Antibody side chains at the surface of phage protein GP46

This site on phage protein GP46 poses a problem of mixed chemistry. Along a largely helical surface, nonpolar side chains lie among glutamines and acidic residues, with arginines nearby. A binder has to cover the nonpolar parts without stripping water from polar groups that it cannot partner.

Target sequence: MDVLIDPTTADYAGQRITTLANAVYLRLKTPLGSYWADPTLGSRLHELQREKDLTRVYTLARQYAEQALVPLIEDGRAQRITVTATRLQPGRCLLHVSVVDQGGVEQIFTHHVKVA

Starting antibody Fv: VH: EVQLLESGGGLVQPGGSLRLSCAASGFTFSSYDMSWVRQAPGKGLEWVSSINYNGGDTYYADSVKGRFTISRDNSKNTLYLQMNSLRAEDTAVYYCARRGTPGGGPYHEMDVWGQGTTVTVSS VL: QAVLTQPASLSASPGASASLTCTLRSGFSVGLFGIYWYQQKPGSPPQYLLRYYTDSNKQQGSGVPSRFSGSKDASANAGILLISGLQSEDEADYYCMILTVSSRVFGGGTKLTVL

The two are predicted to dock like this:
């Protein structure tokens, strides 16, 4: 069960709760630049609802997801990330995300994106 | 002292093959990711390929994918680049470079470079 | 279009400052990337200078003087290398680089001339 955590450092019982799953979710879901406390948090995936070029849209989905997750590498939380984008159904893109943490442990995530 | 020394460059005809080596010393080679970067005469730097510390993951620039193979032998502290189907545009000085953080951390990327070995692809 | 664009050349006087830009292609957002900088003198391999990601997450290469510093200009979608107090030995080619999840991408380099 994924728990959405407020990125403004909210925590449970005085503990900072930061999981890789929550970090991936927040970085993909949050529109880039929309969170005042950390304007580098988020992605441009929300822009793809207006993208009309169906050939281009899956390439952009992969690229925008990759860019949104680069900060996990830059802050030392991940050593490898792999993203693929596939057509789920009309107007929906499925992102498969594999993240290998610093201990070599792989976690796999899926994320649905509304596209034109 | 951390050192990287490339070898195996030379003159080769188009379509030919070469294997480059990079001998590492002064650090625990098996703990570091490694890269090849090339520089054509009078041109800028171009990343070619990377390999993680245990050899399990490899990455290639689109310009070399399918023709070049990166590998490493941690028991010999040596990085390799097998270059097949060489083209004139592969003519360059080839550098090996180390990721400066063991275990894949992001800081100091390519912090140590070798002196380079020259590959010339010419009829 | 190149992912990273650097001006081909820049000139500045000794003692002055030089500001070298590294502009990301439309579709890449500079705020998401650490910007790595390298110096290369003729006949030598490149040398790592520094990385700038944020003001609280940046690193200086070993032995690199503090007069070399990194920053970003978000409105220009660019990383910036600032060299203050220019010295004649700062005359060199300067390359920026970013990490993507699967690759490394260099800019085309800027030749800095100190006159």
């Amino acid at each position: 069960m994924d728990v959405l955590i407020d990125p403004t450092t909210a925590d449970y019982a005085g503990q900072r709760i930061t999981t890789l799953a929550n970090a991936v979710y927040l970085r993909l879901k949050t529109p880039l630049g929309s969170y005042w406390a950390d304007p580098t948090l988020g992605s441009r995936l929300h822009e793809l609802q207006r993208e009309k070029d169906l050939t281009r849209v899956y390439t952009l989905a992969r690229q925008y997801a990759e860019q949104a997750l680069v900060p996990l590498i830059e802050d030392g939380r991940a050593q490898r990330i792999t993203v693929t984008a596939t057509r789920l159904q009309p107007g929906r893109c499925l992102l498969h995300v594999s993240v290998v943490d610093q201990g070599g442990v792989e976690q796999i995530f899926t994320h649905h994106v509304k596209v034109a | 002292e951390v050192q990287l020394l490339e070898s195996g460059g030379g003159l080769v005809q188009p379509g030919g093959s070469l294997r480059l080596s990079c001998a590492a010393s002064g650090f625990t080679f098996s703990s570091y990711d490694m890269s090849w970067v090339r520089q054509a005469p009078g041109k800028g730097l171009e990343w070619v390929s990377s390999i993680n510390y245990n050899g399990g993951d490899t990455y290639y620039a689109d310009s070399v994918k399918g023709r070049f193979t990166i590998s490493r032998d941690n028991s010999k502290n040596t990085l390799y680049l097998q270059m097949n189907s060489l083209r004139a545009e592969d003519t360059a000085v080839y550098y090996c470079a180390r990721r400066g953080t063991p275990g894949g951390g992001p800081y100091h990327e390519m912090d140590v470079w070798g002196q380079g070995t020259t590959v010339t692809v010419s009829s | 279009q190149a992912v990273l664009t650097q001006p081909a050349s820049l000139s500045a006087s000794p003692g002055a400052s030089a500001s070298l830009t590294c502009t990301l292609r439309s579709g890449f957002s500079v705020g998401l990337f650490g910007i790595y900088w390298y110096q290369q003198k003729p006949g030598s391999p490149p040398q790592y200078l520094l990385r700038y990601y944020t003001d609280s997450n940046k690193q200086q290469g070993s032995g690199v003087p503090s007069r070399f510093s990194g920053s970003k200009d978000a409105s220009a979608n660019a990383g910036i290398l600032l060299i203050s107090g220019l010295q004649s030995e700062d005359e060199a080619d300067y390359y920026c680089m970013i990490l993507t999840v699967s690759s490394r991408v260099f800019g085309g380099g800027t030749k800095l001339t100190v006159l």

HC and LC mark the binder's heavy and light chains, each numbered sequentially rather than by an antibody scheme. All structures and outcomes come from computing and comparing models, not from measurement. Each candidate is compared with the parent, the best design so far.

Candidate 1. How would G to Y at HC position 104, with F to T at LC position 28, change the interaction with the target? Result: It is predicted to weaken it greatly, and the parent stays. HC G104 in CDR-H3 grazes target Q102, while LC F28 in CDR-L1 rests against target Q67. The candidate cannot be placed reliably on the target. Added bulk in one loop or the missing ring in the other could be responsible.

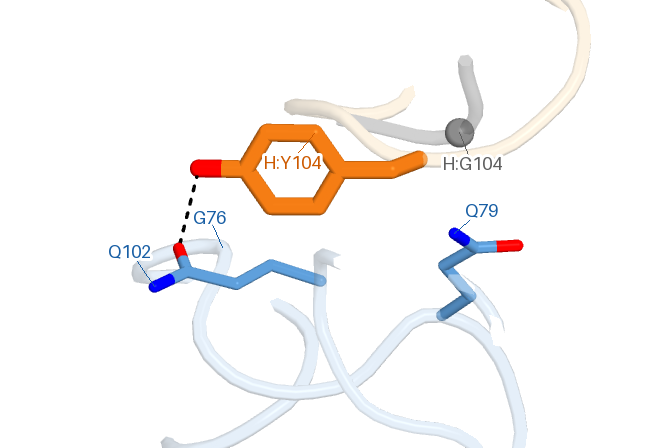
G to Y at HC position 104 near target G76, Q79 and Q102, with the old side chain gray, the new one orange and target residues blue. Dashes in these pictures mark polar contacts in a single prediction; only those that persist from model to model count as bonds in the text.

Candidate 2. Would one anticipate weaker binding from N to R at HC position 52, with G to A at LC position 31? Result: No, better binding is predicted, and both carry forward. In CDR-H2, HC N52 has no lasting contact, whereas the longer arginine reaches target Q79, despite the like charge of target R80 nearby. LC A31 brushes target P39 as well as T40. Packing of HC Y59 against target R80 and of HC P106 against target I73 is lost. Neither substitution can be credited alone.

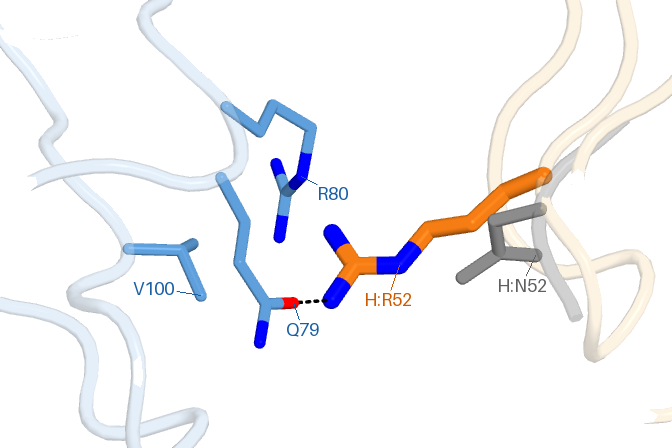
N to R at HC position 52, with target Q79, R80 and V100.

Candidate 3. Does F to L at LC position 28, with V to Y at LC position 101, represent an improvement in binding? Result: No, a large predicted regression. In the parent, LC F28 meets target Q67, and LC V101 in CDR-L3 fits against target E66 and I81. No dependable arrangement emerges for the candidate. Tyrosine may be too large for the valine's space, or leucine a poor replacement for a flat ring.

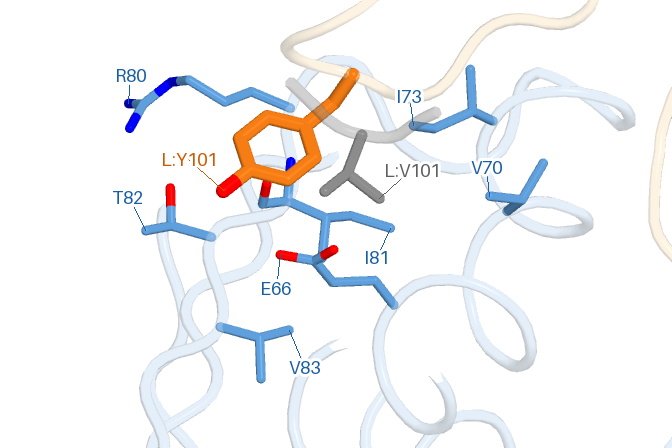
V to Y at LC position 101, overlaid on the parent's pose near target E66, V70, I73 and I81.

Candidate 4. Could P to R at HC position 106 give the binder a tighter hold? Result: No, the modelled hold stays similar, so proline remains. HC P106 in CDR-H3 skims target E74, D75 and G76. Arginine settles against D75, and LC Y36 gains a hydrogen bond to target E74. A positive charge seems suited to this acidic patch, but no salt bridge appears.

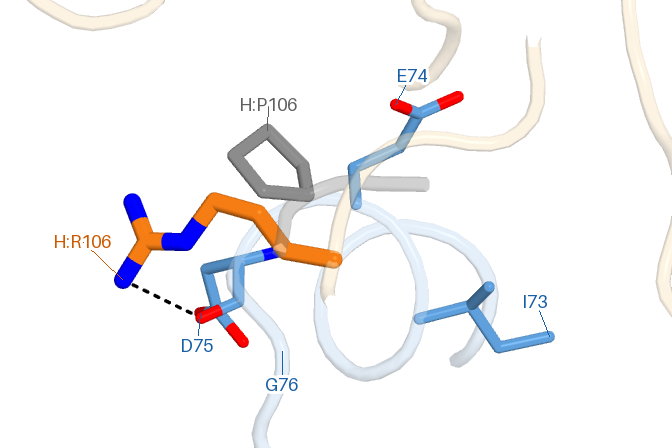
P to R at HC position 106, with target I73, E74, D75 and G76.

Candidate 5. Relative to the parent, does G to E at LC position 34 make a tighter or a looser binder? Result: Far looser, by prediction. LC G34 in CDR-L1 hydrogen-bonds through its backbone to target E74, while the glutamate version finds no trustworthy placement. A long acidic side chain beside target E74 and D75 plausibly brings both repulsion and crowding.

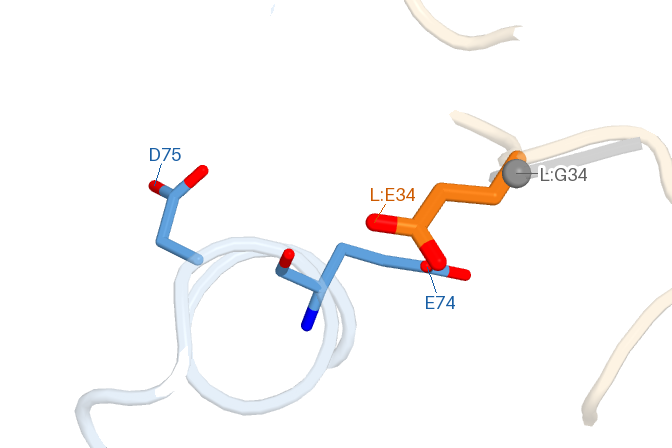
G to E at LC position 34, overlaid on the parent's pose beside target E74 and D75.

Candidate 6. Does the candidate with S to D at LC position 29 and L to W at LC position 32 show enhanced affinity? Result: No, computed affinity is sharply diminished. In CDR-L1, the leucine nestles among target L32, T40, Q67 and P71. Tryptophan trades T40 and P71 for target S43, R44 and A68, and hydrogen-bonds to the backbone of target G42. LC position 29 goes from glancing contact to a backbone hydrogen bond with target Q67. These new contacts do not explain the loss, though fitting the larger ring may strain the loop.

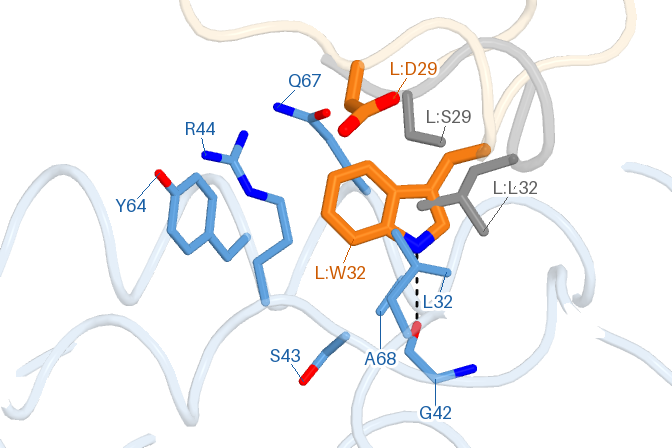
L to W at LC position 32 and S to D at LC position 29, with target L32, G42, R44 and Q67.

Candidate 7. How would S to D at HC position 31, with F to Y at LC position 28, change the interaction? Result: It is expected to strengthen it, and both enter the parent. HC position 31 in CDR-H1 has no persistent target contact before or after. LC Y28 lies against target Q67 as phenylalanine does, keeping the ring and adding a hydroxyl. The contacts leave the gain unexplained.

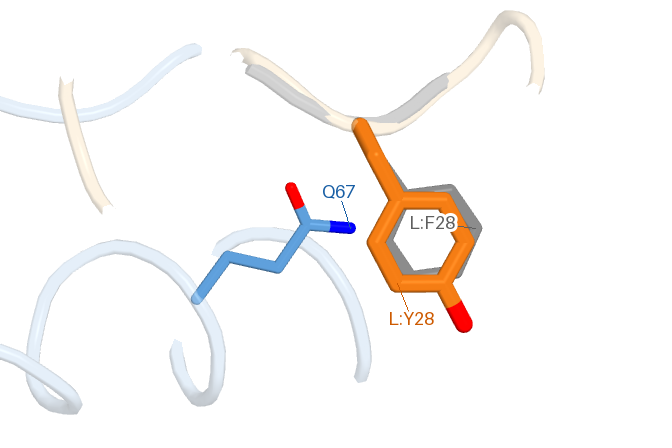
F to Y at LC position 28, beside target Q67.

Candidate 8. Would one anticipate weaker binding from G to S at LC position 34? Result: No, the model anticipates better binding, and serine is kept. The backbone hydrogen bond to target E74 fades to a light touch, LC R51 loses its salt bridge to E74, and LC Y53 leaves target P71. Meanwhile HC Y107 comes to rest against target E74. A small neutral side chain may let neighbouring loops resettle around this acid in a way that glutamate cannot.

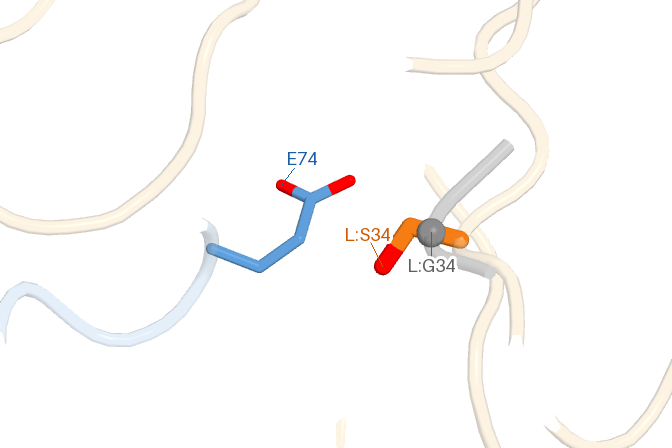
G to S at LC position 34, beside target E74.

Candidate 9. Does P to L at HC position 106, with F to Y at LC position 33, improve binding? Result: No, a large regression is computed. The leucine retains proline's contact with target D75, and the CDR-L1 ring still meets target Q67 and V70. However, HC R52 loses its hydrogen bond to the backbone of target Q79, HC Y107 leaves target D75, and LC L32 leaves target A68. The added hydroxyl or the altered HC loop may shift the wider fit.

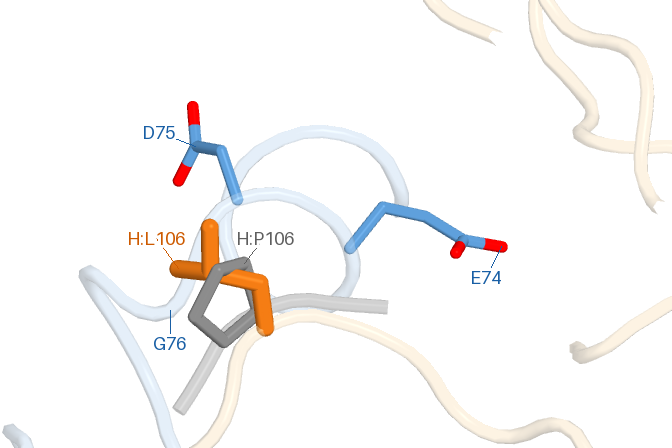
P to L at HC position 106, with target E74, D75 and G76.

Candidate 10. Could L to D at LC position 99 tighten the hold on the target? Result: No, a much looser hold is predicted. LC L99 in CDR-L3 sits against target I73 and E74, and with aspartate the model cannot settle on a complex. The substitution probably removes nonpolar cover from the isoleucine while placing a negative charge beside the glutamate.

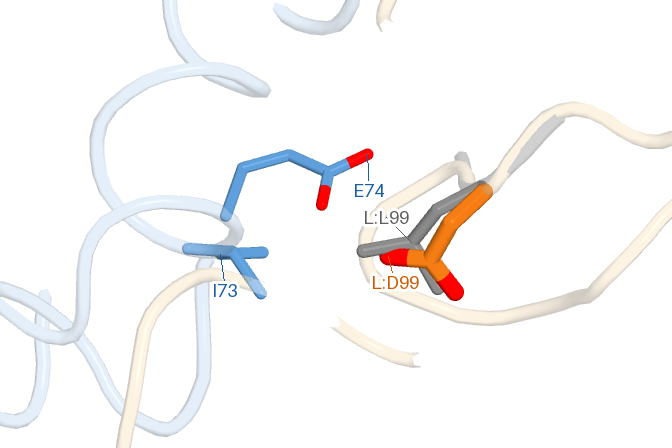
L to D at LC position 99, overlaid on the parent's pose beside target I73 and E74.

Candidate 11. Is the candidate with G to P at LC position 27 a tighter or a looser binder than the parent? Result: Neither; predicted affinity is about equal, and glycine stays. Proline preserves this CDR-L1 position's backbone hydrogen bonds to target R44 and Q67 and adds contact with target L60. CDR-H2 hydrogen bonds also rearrange around target Q79, R80 and Q102. The backbone seems to matter more here than the side chain.

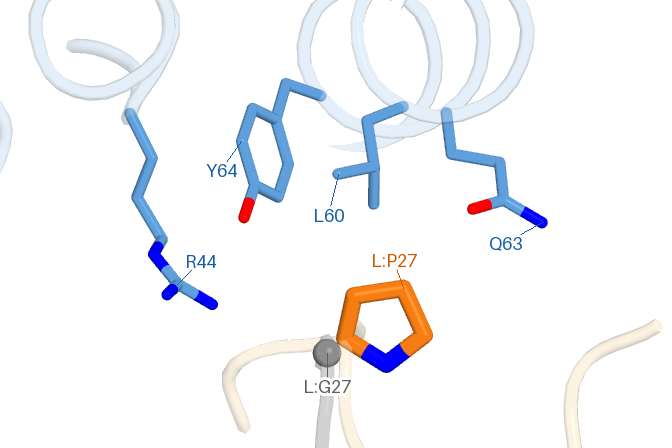
G to P at LC position 27, with target R44, L60, Q63 and Y64.

Candidate 12. Does A to Q at LC position 31 enhance affinity over the parent? Result: No, modelled affinity is comparable, and alanine is retained. LC A31 only grazes target T40, and glutamine does little more, brushing target P39 and T40. This CDR-L1 position probably lies at the rim, where a longer polar side chain can remain in water.

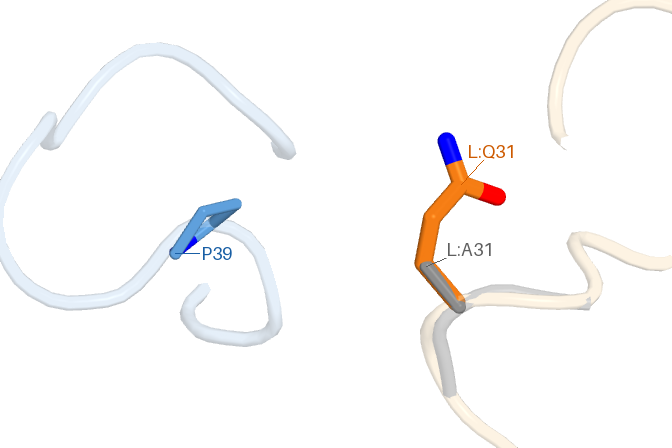
A to Q at LC position 31, near target P39.

Candidate 13. How would P to R at HC position 106, with Y to Q at LC position 28, change the interaction? Result: It would weaken it greatly, according to the prediction. LC Q28 still meets target Q67, but HC R106 only skims target E74 and D75. LC S34 gains a hydrogen bond to target E74, while LC Y36 loses its packing there and HC R52 its bond to target Q79. Since the arginine alone is neutral in an earlier parent, losing the aromatic ring is the likelier cause.

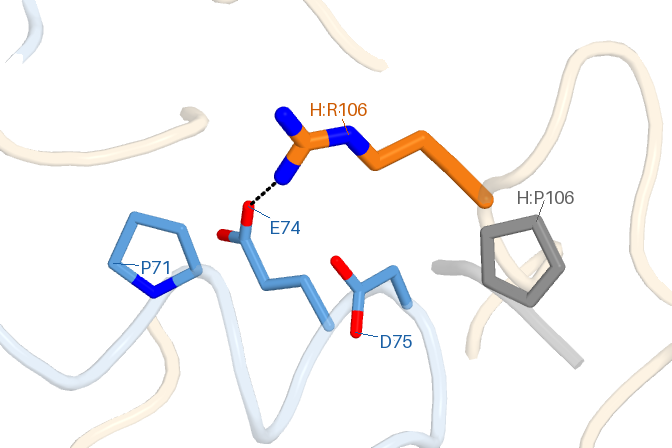
P to R at HC position 106 near target P71, E74 and D75, with the parent overlaid on the candidate's pose.

Candidate 14. Would one anticipate weaker binding from P to K at HC position 106? Result: No, comparable binding is predicted, and the parent is unchanged. Lysine leans on target D75 just as proline does, without forming a salt bridge. As with arginine, any attraction may be offset by the cost of desolvating and ordering a flexible side chain.

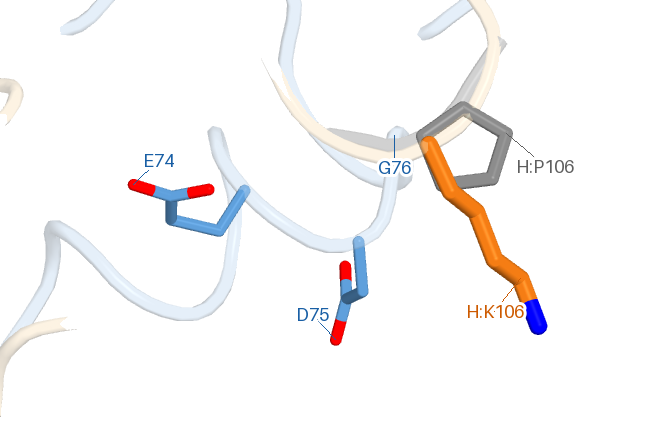
P to K at HC position 106, with target E74, D75 and G76.

Candidate 15. Does Y to K at LC position 53 represent an improvement in binding? Result: No, a predicted regression. LC Y53 in CDR-L2 both presses against target T40 and hydrogen-bonds to it, whereas lysine merely brushes target T40, P71 and E74. LC F33 also loses its packing with target V70, as does LC Y36 with target E74, and CDR-H2 contacts shift. A charge near the acid apparently cannot replace the ring and hydroxyl.

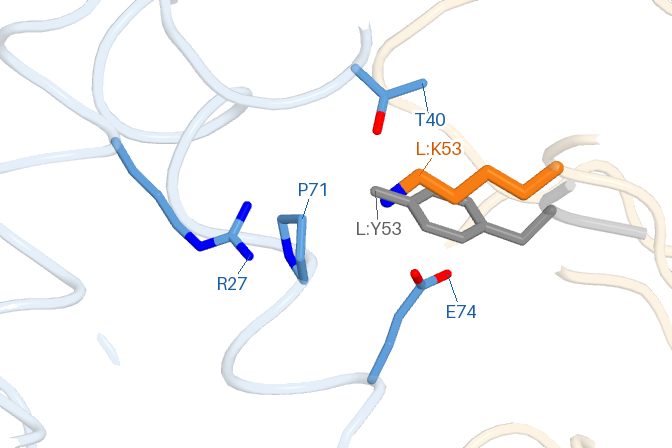
Y to K at LC position 53, with target R27, T40, P71 and E74.

Candidate 16. Could H to E at HC position 108, with F to T at LC position 33, give a tighter hold? Result: No, the computed hold is looser. HC H108 in CDR-H3 hydrogen-bonds to the backbone of target I73 and lies against E74, but glutamate keeps no stable contact, perhaps through repulsion. LC T33 gives up the ring's contacts with target Q67 and V70. New hydrogen bonds from LC S34 to target E74 do not compensate, and either substitution could account for the decline.

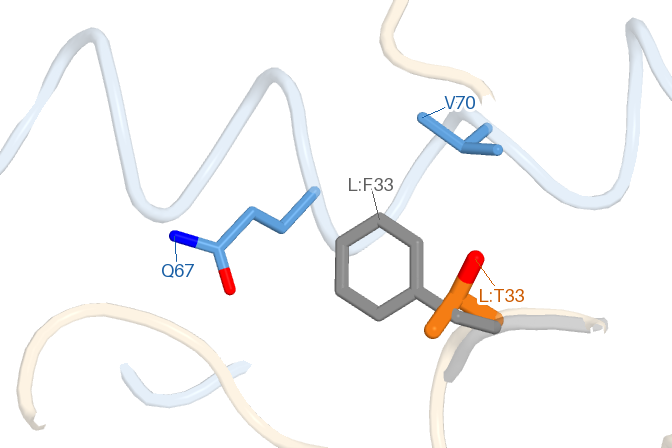
F to T at LC position 33, with target Q67 and V70.

Candidate 17. Does R to H at HC position 52, with Y to F at LC position 28, make a tighter or a looser binder? Result: Neither; expected affinity roughly matches that of the parent, which stays. Histidine still touches target Q79 and hydrogen-bonds to it, replacing arginine's bond to its backbone, and HC D57 adds a bond to the same glutamine. LC F28 keeps a ring against target Q67. Both replacements appear to preserve the local roles.

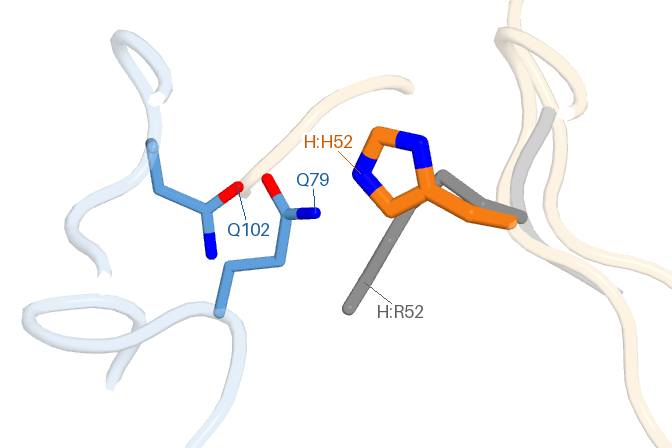
R to H at HC position 52, with target Q79 and Q102.

The best design overall is candidate 8, with a confidently modelled interface and far better predicted binding than the start. It carries S to D at HC position 31, N to R at HC position 52, F to Y at LC position 28, G to A at LC position 31, and G to S at LC position 34.

Final sequence: VH: EVQLLESGGGLVQPGGSLRLSCAASGFTFSDYDMSWVRQAPGKGLEWVSSIRYNGGDTYYADSVKGRFTISRDNSKNTLYLQMNSLRAEDTAVYYCARRGTPGGGPYHEMDVWGQGTTVTVSS VL: QAVLTQPASLSASPGASASLTCTLRSGYSVALFSIYWYQQKPGSPPQYLLRYYTDSNKQQGSGVPSRFSGSKDASANAGILLISGLQSEDEADYYCMILTVSSRVFGGGTKLTVL

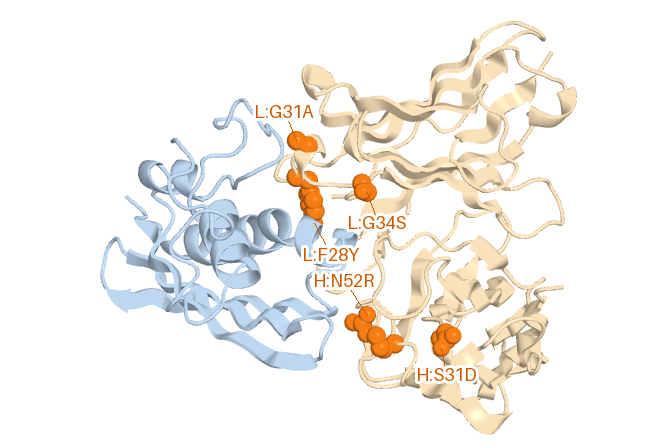
The whole final complex, with the target pale blue, the binder pale orange and side chains that differ from the start as orange spheres.

What does this target want from a binder? The predictions favor aromatic and moderately sized nonpolar side chains along its helical face. LC Y28 and F33 supply rings around target Q67 and V70, and LC L32 meets target L32, Q67 and A68. LC L99 and V101 cover target I73, while LC Y53 offers a ring and a hydrogen bond to target T40.

Around target E74, they favor a small neutral serine at LC position 34, with LC Y36, HC Y107 and HC H108 providing packing and hydrogen bonds. At the edges, HC position 52 suits a hydrogen-bonding side chain that reaches target Q79, HC D57 pairs with target R80, and the backbone at LC position 27 engages target R44 and Q67.

The predictions argue against acids at LC positions 34 and 99 and lysine at LC position 53, and show no gain from positive charge at HC position 106. Paired substitutions give less certain warnings against removing the ring at LC position 28, replacing LC F33, enlarging LC L32, LC V101 or HC G104, and making HC position 108 acidic.